The site on this winged helix DNA-binding domain protein, from Eubacteriales Family XIII. Incertae Sedis, poses two chemical problems at once. A binder must cover a helical surface rich in methionine and aromatic rings while also accommodating backbone groups, polar side chains and positive charges nearby.

Target sequence: MIKDNFSGIYNKFKLLLYSKMMTDFDNRKDESLSYFEVFCMEIIVALEKPTINKFASLANISAPNAAYRVNKLIHKGFVKKVQNEDDKREYYLYPTEKYMEVYGSMFDYIELVSKRIECRFDEEELKTFGRVLEIIDTELMPEAGKLDNGK

Starting minibinder, 92 residues: SSKELRKLLWRLYTRIVRSEEKSYRKELRELAKENKKLKKKLKKKKKKGDDDDDEEELELLAKAVDNIPIIIEEHEKNLAEFIRFLYDLFFN

Modelled complex:
Amino acid sequence: MIKDNFSGIYNKFKLLLYSKMMTDFDNRKDESLSYFEVFCMEIIVALEKPTINKFASLANISAPNAAYRVNKLIHKGFVKKVQNEDDKREYYLYPTEKYMEVYGSMFDYIELVSKRIECRFDEEELKTFGRVLEIIDTELMPEAGKLDNGK
Amino acid sequence: SSKELRKLLWRLYTRIVRSEEKSYRKELRELAKENKKLKKKLKKKKKKGDDDDDEEELELLAKAVDNIPIIIEEHEKNLAEFIRFLYDLFFN
């Protein structure tokens, strides 16, 4: 029951991802992102204003390669660099509104479903579910935690 | 149903892999052109010997020339890893 329910939810997220990829393929233009570039953008979104070095570490690429890819994404209008006010040698990476409008983030969908969950269940159900989700996230998926080493 | 879904996923995967290989080859050609352009620029600046700003610019050009082979080699590795990631995403 838990495995089947979890697999069902996971498969729905996979189908949404496939649908996004098919839409991008059918509508591709000269300035569209490759699928690897979309993967890079989703890393930047998930890390929430990473430095180039933090991005490079998660993507498992060298600093020169990360800088090259970030510069291409900036030229395409999908990323902007913002200087750290506290350390002017450091820059944070942000997705642009163009990226969010054209490609959208799975986080928008998670937020929508989360709001639906909050409206559908009572306070005790939500408290228990929230605790279970936290344990899954923090304790039961250690392999994914290794990828987010720059928390 | 399940058989039909796997056929659709195989077609989608194949299309995406071909698209990514094409993008990879395009980027490789662009990096090769940039490498040649930077090498010519570096050679030209060394011969002219414009001194003040040239020293800083020469160092940046030399660094850029040194970095391109690293990016090219990693690009091939990245493509292979991403194709494997997509396969696992679709079929596992």

The binder lays two helices across the site, from target Y18, M21, M22 and F25, over Y35 and F36, to the more polar N65, R69 and K72. Each variant is made from the incumbent, the best design so far, and compared with it. Every structure, and every gain, loss or lack of change, is a computational estimate rather than a measurement.

## Variant 1

The mutations are R15N, I16L, L31M and L89I. The original residues contact target F25, M21/Y35, Y68 and L17/Y18, respectively. Predicted binding is much weaker, and no reliable pose emerges. Even conservative swaps may disturb the fit, although shortening binder R15 could equally be responsible.

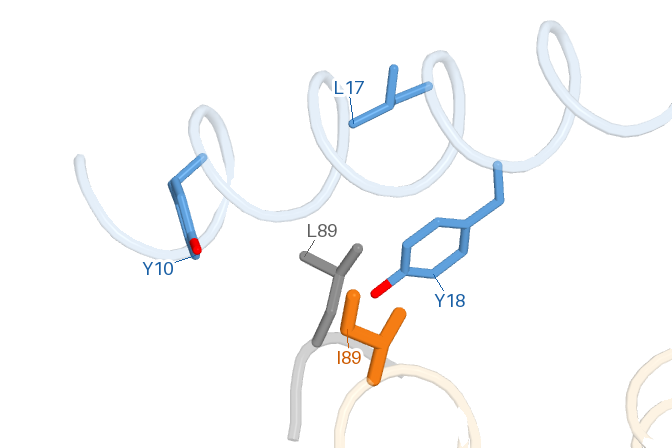
L89I beside target Y10, L17 and Y18, with the old side chain gray, the new one orange and target residues blue. The close-ups each come from a single predicted structure, whose polar contacts are dashed; the text follows the consensus of the predictions, so the two can differ.

## Variant 2

E20A removes a glutamate that lies against target S34 and Y35 and hydrogen-bonds to the backbone of Y35 and F36. N78Q, L89M and F90Y alter residues touching target F36, L17/Y18 and Y18/M21. This is a far poorer predicted binder, and its placement is uncertain. Alanine cannot make the glutamate's hydrogen bonds, which is one plausible cost.

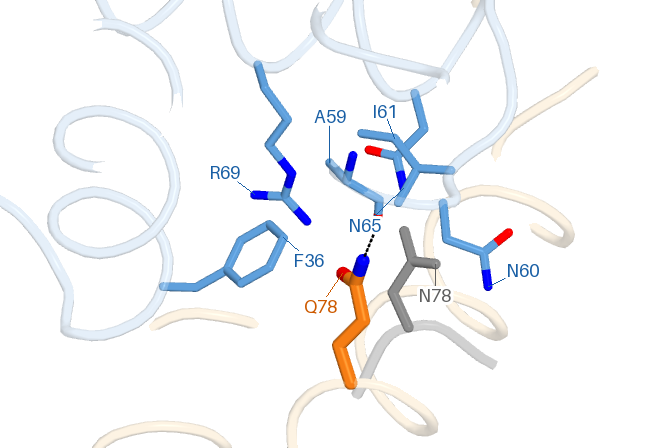
N78Q near target F36, N65 and R69.

## Variant 3

L9Y and L89V replace leucines at target Y18 and L17, while I16V and E20Y change two neighbors of target Y35. The variant comes out far behind in the prediction. Its contacts cannot be assigned, but the tyrosines may crowd the interface while the valines underfill it.

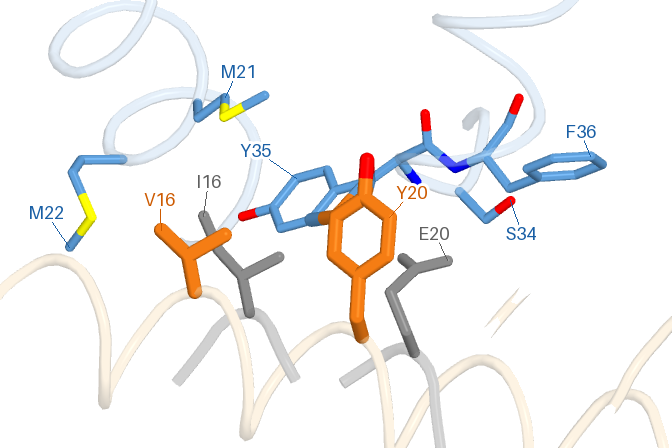
E20Y and I16V with target M21, M22, S34, Y35 and F36.

## Variant 4

L12S replaces a leucine on target Y18 and M22, and E74G removes a hydrogen-bond partner of target S62 and N65. S19E changes a residue grazing target F25, and N92Q one with no lasting contact. Together they are expected to reduce affinity sharply.

The binder shifts: its S12 keeps only target M22, G74 scarcely reaches target N65, and H75 loses its hydrogen bond to target R69. Removing side-chain support from both helices probably loosens the fit.

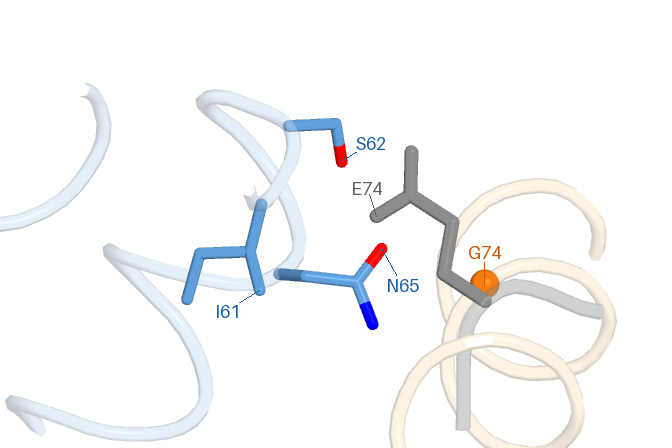
E74G beside target I61, S62 and N65.

## Variant 5

L9F, L12I, R15E and I71L change residues resting on target Y18, Y18/M22, F25 and P64/Y68, respectively. The set is predicted to impair binding. The new residues keep those partners, and binder L71 adds target N65. However, binder E74 loses its bond to the target S62 backbone, and binder N78 leaves target F36, suggesting that altered side-chain shapes unsettle their neighbors.

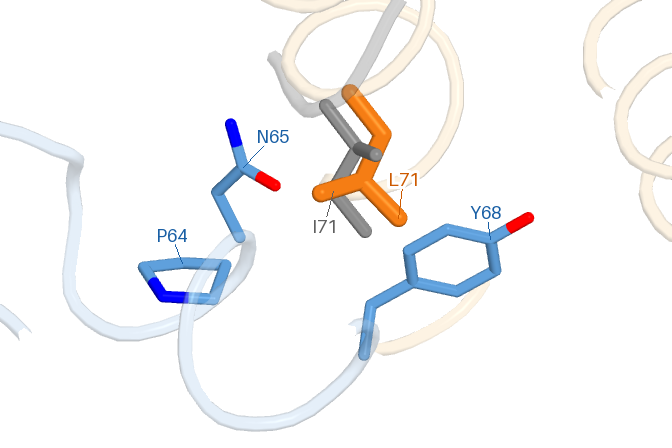
I71L with target P64, N65 and Y68.

## Variant 6

L12I reshapes the contact with target Y18 and M22. E20D, I71V and H75N shorten residues that reach the target's Y35/F36 backbone, P64/Y68 and R69. Predicted binding is far weaker, with no dependable arrangement of the complex. Aspartate preserves the charge but may fall short of the backbone, though the other mutations could also contribute.

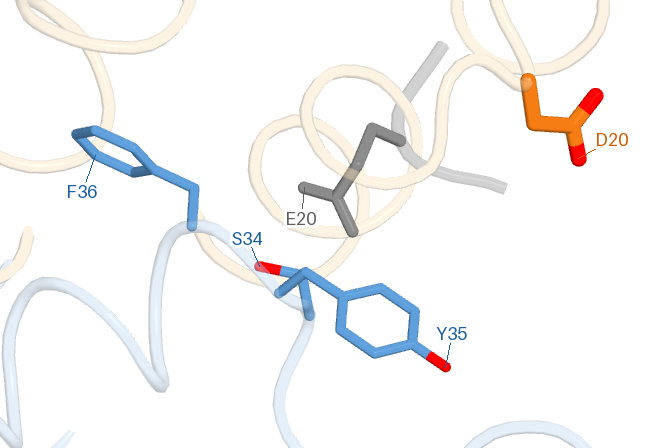
E20D, overlaid on the incumbent's pose, with target S34, Y35 and F36.

## Variant 7

E27K reverses a charge that pairs with target K72. It comes with L31M, N67L and F90Y, at residues touching target Y68, P64 and Y18/M21. The result is a much poorer predicted binder that cannot be placed reliably. Repulsion between the new lysine and target K72 is one possible cause.

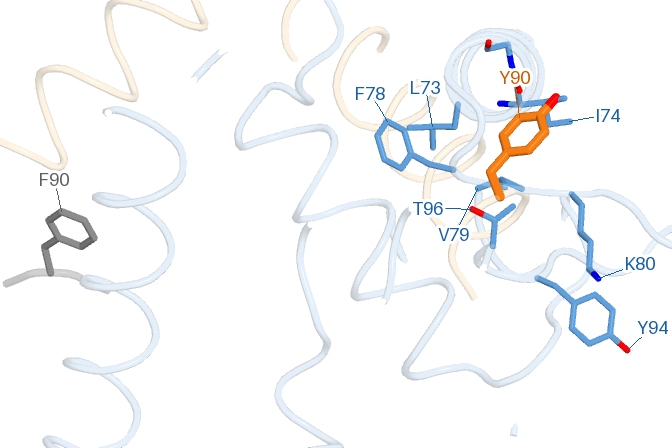
F90Y, overlaid on the incumbent's pose, with target residues including L73, F78 and Y94.

## Variant 8

L12K puts a charge where leucine meets target Y18 and M22, and F82I removes a ring seated among target Y35, F36 and F39. The pair is expected to reduce affinity. Binder I82 keeps those neighbors, but K12 retains only target M22, and binder E20 loses its bond to the target F36 backbone. Both replacements probably suit these nonpolar surfaces less well.

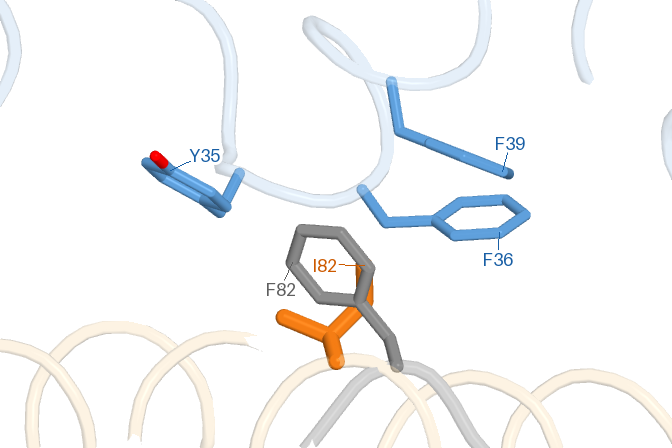
F82I among target Y35, F36 and F39.

## Variant 9

I16Y enlarges a residue against target M21 and Y35, while L89N makes the contact with target L17 polar. In the prediction, this variant falls far behind. No trustworthy pose is available, so crowding by the tyrosine and poor burial of the amide remain conjectures.

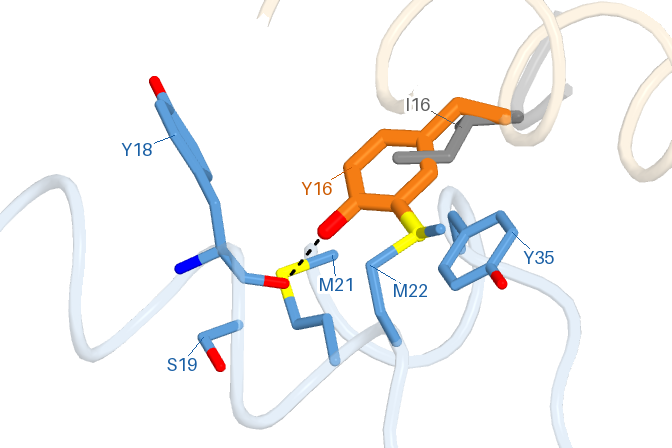
I16Y near target Y18, M21, M22 and Y35.

## Variant 10

L12Y and F90W enlarge residues on target Y18/M22 and Y18/M21, while L31A and L89A trim those on target Y68 and L17. Predicted binding is weaker, so the starting design remains the incumbent. Binder Y12 touches only target M22, W90 only target Y18, and both alanines give up packing. The added bulk apparently covers too little to compensate.

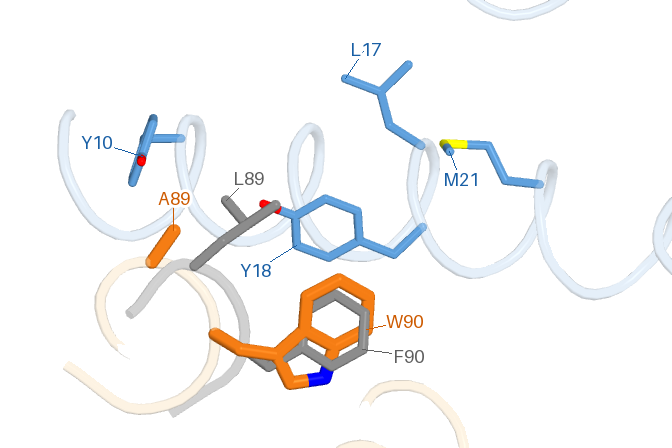
L89A and F90W with target Y10, L17, Y18 and M21.

## Variant 11

L12F puts a ring in place of the leucine on target Y18 and M22, and N35K changes a residue with no stable target contact. This is a better predicted binder, and both mutations carry forward.

Binder F12 trades target Y18 for a span across M21, M22 and F25, and binder S19 also settles against target F25. Binder K35 still has no steady partner, so the phenylalanine is the likelier cause. A flat, nonpolar ring suits methionines and other rings, and it lacks the hydroxyl that tyrosine must accommodate.

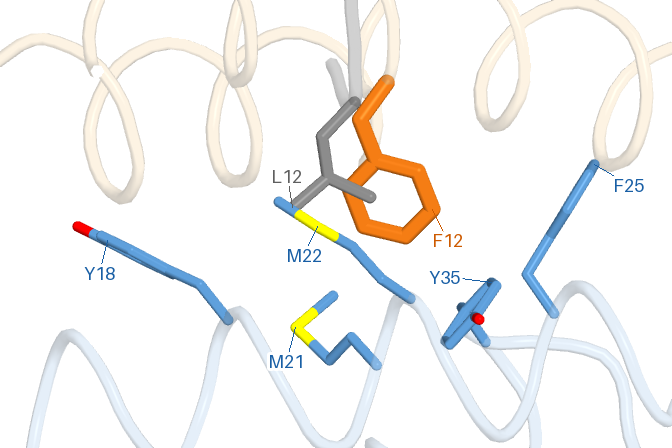
L12F with target Y18, M21, M22, F25 and Y35.

## Variant 12

E20Q neutralizes the glutamate bonded to the target Y35/F36 backbone, and F82L replaces the ring among target Y35, F36 and F39. The pair is predicted to impair binding severely.

Binder Q20 bonds only to target Y35. Binder L82 and F85 both lose target F39, and F12 loses target F25. A carboxylate can accept hydrogen bonds on both oxygens, which an amide cannot reproduce. That difference and the smaller leucine may each weaken the center of the interface.

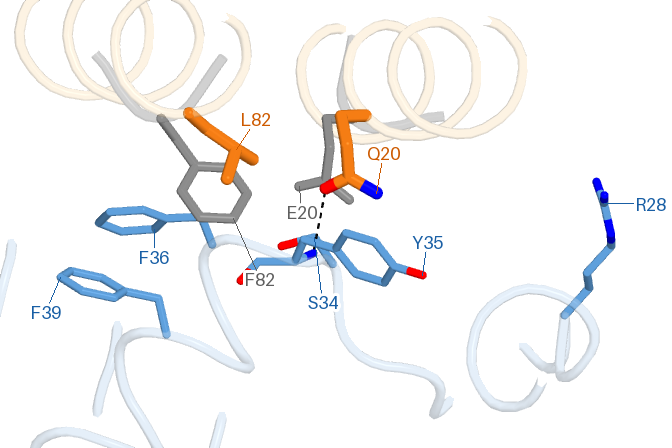
E20Q and F82L with target S34, Y35, F36 and F39.

## Variant 13

R15K changes an arginine that rests on target F25 and pairs with target D26. E27D shortens a glutamate paired with target K72 but close to the like-charged target E37. E55Q alters a residue without a steady partner, and L89F one whose contact is now a backbone hydrogen bond with target Y18. Predicted binding is stronger, and all four mutations join the incumbent.

Binder F89 keeps that bond and covers target L17, Y18 and M21. Binder D27 holds its salt bridge without the close approach to target E37, while K15 retains target F25 but not D26. Fuller hydrophobic packing and less repulsion could both contribute.

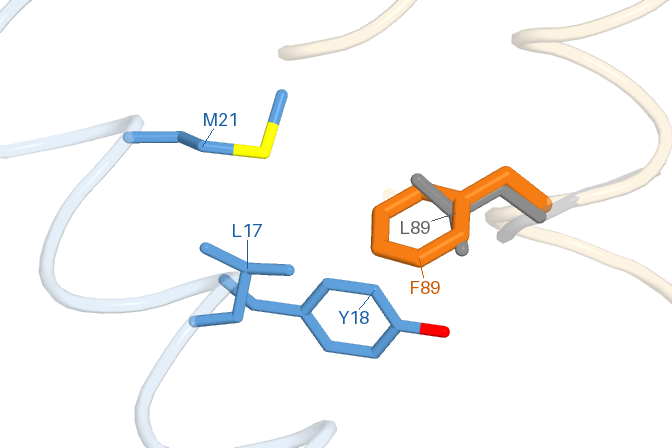
L89F against target L17, Y18 and M21.

## Variant 14

L9A trims the leucine on target Y18, and S19F enlarges the serine on target F25. A large reduction in affinity is expected. Binder A9 loses contact, F19 lies against target S34 and Y35, and F12 comes away from target M21 and F25. The new ring may disrupt existing packing just as the alanine withdraws support.

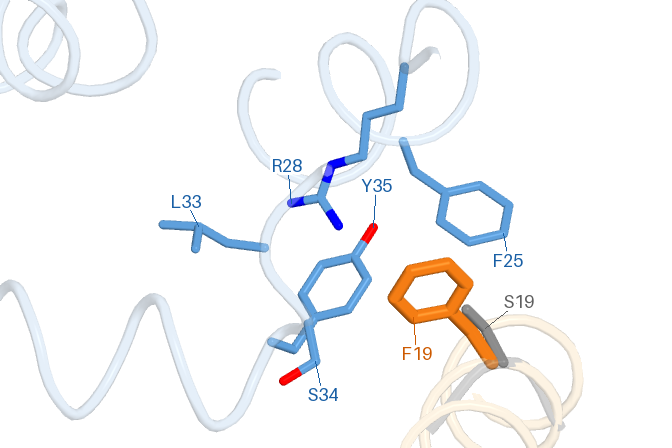
S19F near target F25, R28, S34 and Y35.

## Variant 15

L8K, D27N and N67D change residues touching target M22, K72 and P64, respectively, and E21K changes one with no persistent contact. Predicted binding is essentially unchanged, and the incumbent stays. Each keeps its partner, if it had one, with a hydrogen bond to target K72 replacing the salt bridge. These positions seem to have some chemical latitude, although opposing effects could cancel.

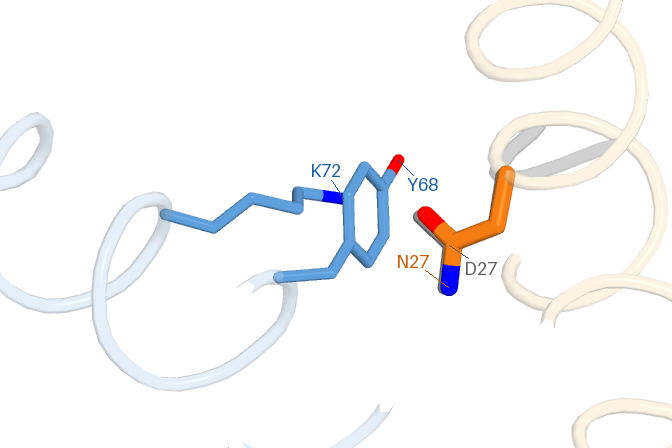
D27N beside target Y68 and K72.

## Variant 16

A32L enlarges a residue that does not engage the target, and I71A cuts back one that meets target P64, N65 and Y68. The variant comes out well behind in the prediction. Neither new residue makes steady contact, and the binder's distant L8, F12 and K15 lose packing at target M22 or F25. The isoleucine may therefore help position the whole binder.

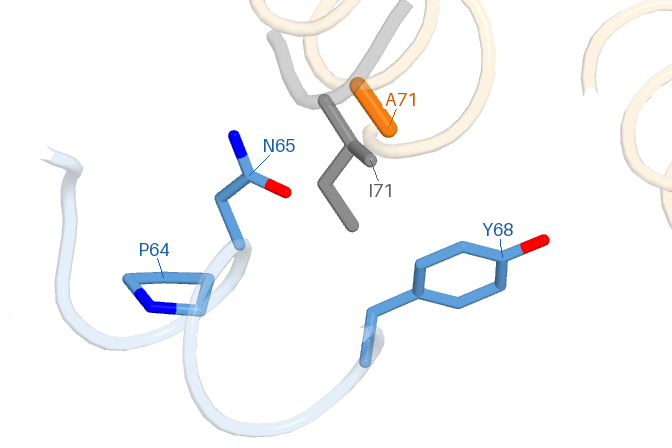
I71A with target P64, N65 and Y68.

## Variant 17

E20T shortens the partner of the target Y35/F36 backbone, and N78S a residue that touches target F36 and now hydrogen-bonds to N65 and R69. L31M and F82W alter contacts with target Y68 and Y35/F36/F39. The set is predicted to impair binding greatly, and the pose is unresolved. The short hydroxyl side chains may miss their partners, and tryptophan may be too large.

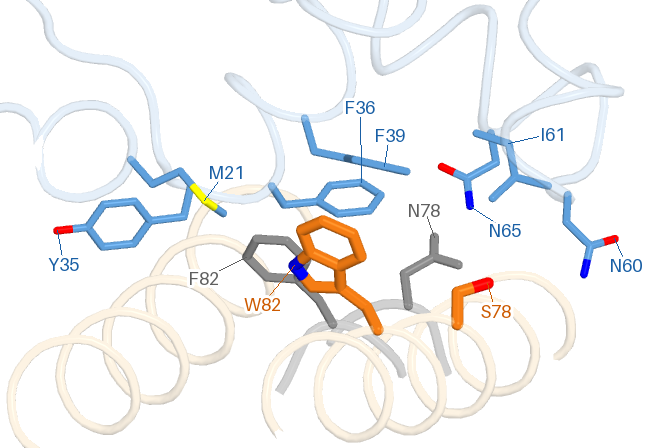
F82W and N78S with target Y35, F36, F39 and N65.

## Variant 18

L31Y enlarges the leucine on target Y68. F82T, F89M and F90K remove rings that contact target Y35/F36/F39, L17/Y18/M21 and Y18/M21. This is a far poorer predicted binder, with no credible docked position. Stripping so much aromatic surface from the second helix is the likely reason.

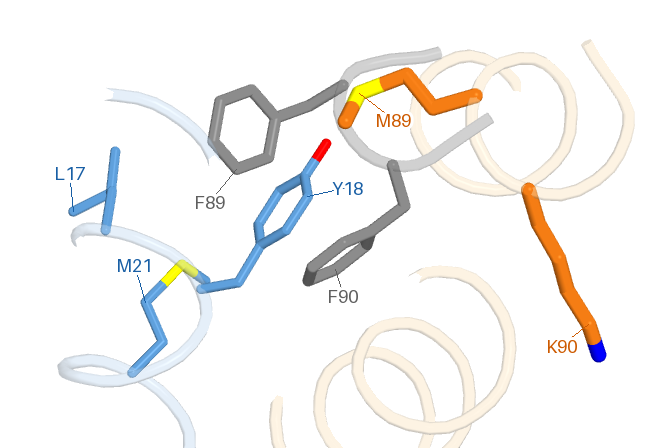
F89M and F90K, overlaid on the incumbent's pose, with target L17, Y18 and M21.

## What the target wants

The best design is variant 13, which carries L12F, R15K, E27D, N35K, E55Q and L89F. Its predicted binding is far stronger than that of the start, and its interface is modelled with confidence.

Final sequence: SSKELRKLLWRFYTKIVRSEEKSYRKDLRELAKEKKKLKKKLKKKKKKGDDDDDQEELELLAKAVDNIPIIIEEHEKNLAEFIRFLYDFFFN

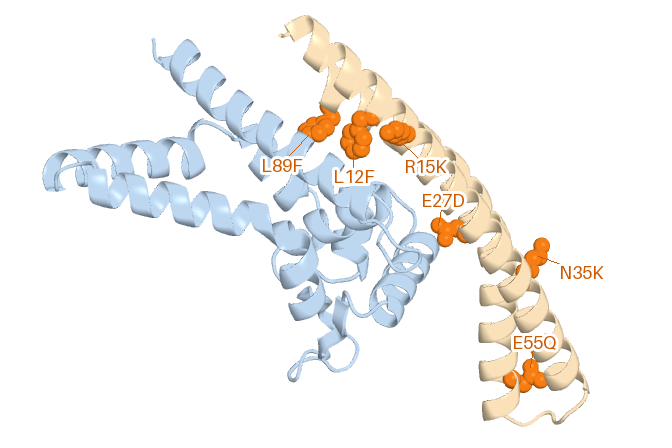
The final complex, with the target pale blue, the binder pale orange and side chains that differ from the start as orange spheres.

Because every variant combines mutations, preferences at single positions are inferences. The predictions favor phenylalanine at binder position 12, over target M21, M22 and F25, and at 89, over target L17, Y18 and M21. They also favor keeping binder F82 among target Y35, F36 and F39, and binder F90 on target Y18 and M21. The binder's aliphatic L9, I16, L31 and I71 complete this nonpolar face.

Among the polar contacts, the predictions favor glutamate at binder position 20, reaching the target Y35/F36 backbone, since every variant that replaces it falls far behind. They also support retaining binder E74, H75 and N78 as hydrogen-bond partners for target S62, N65 and R69. At binder position 27, a short aspartate or asparagine appears to suit target K72.

The changes to avoid, on these predictions, are shrinking the central hydrophobic residues or making them polar, placing a positive charge opposite target K72, and adding bulk indiscriminately. No variant introducing tyrosine or tryptophan comes out ahead, nor does the one with phenylalanine at binder position 19. A new ring is favored where it extends hydrophobic coverage while the surrounding packing and hydrogen bonds stay in place.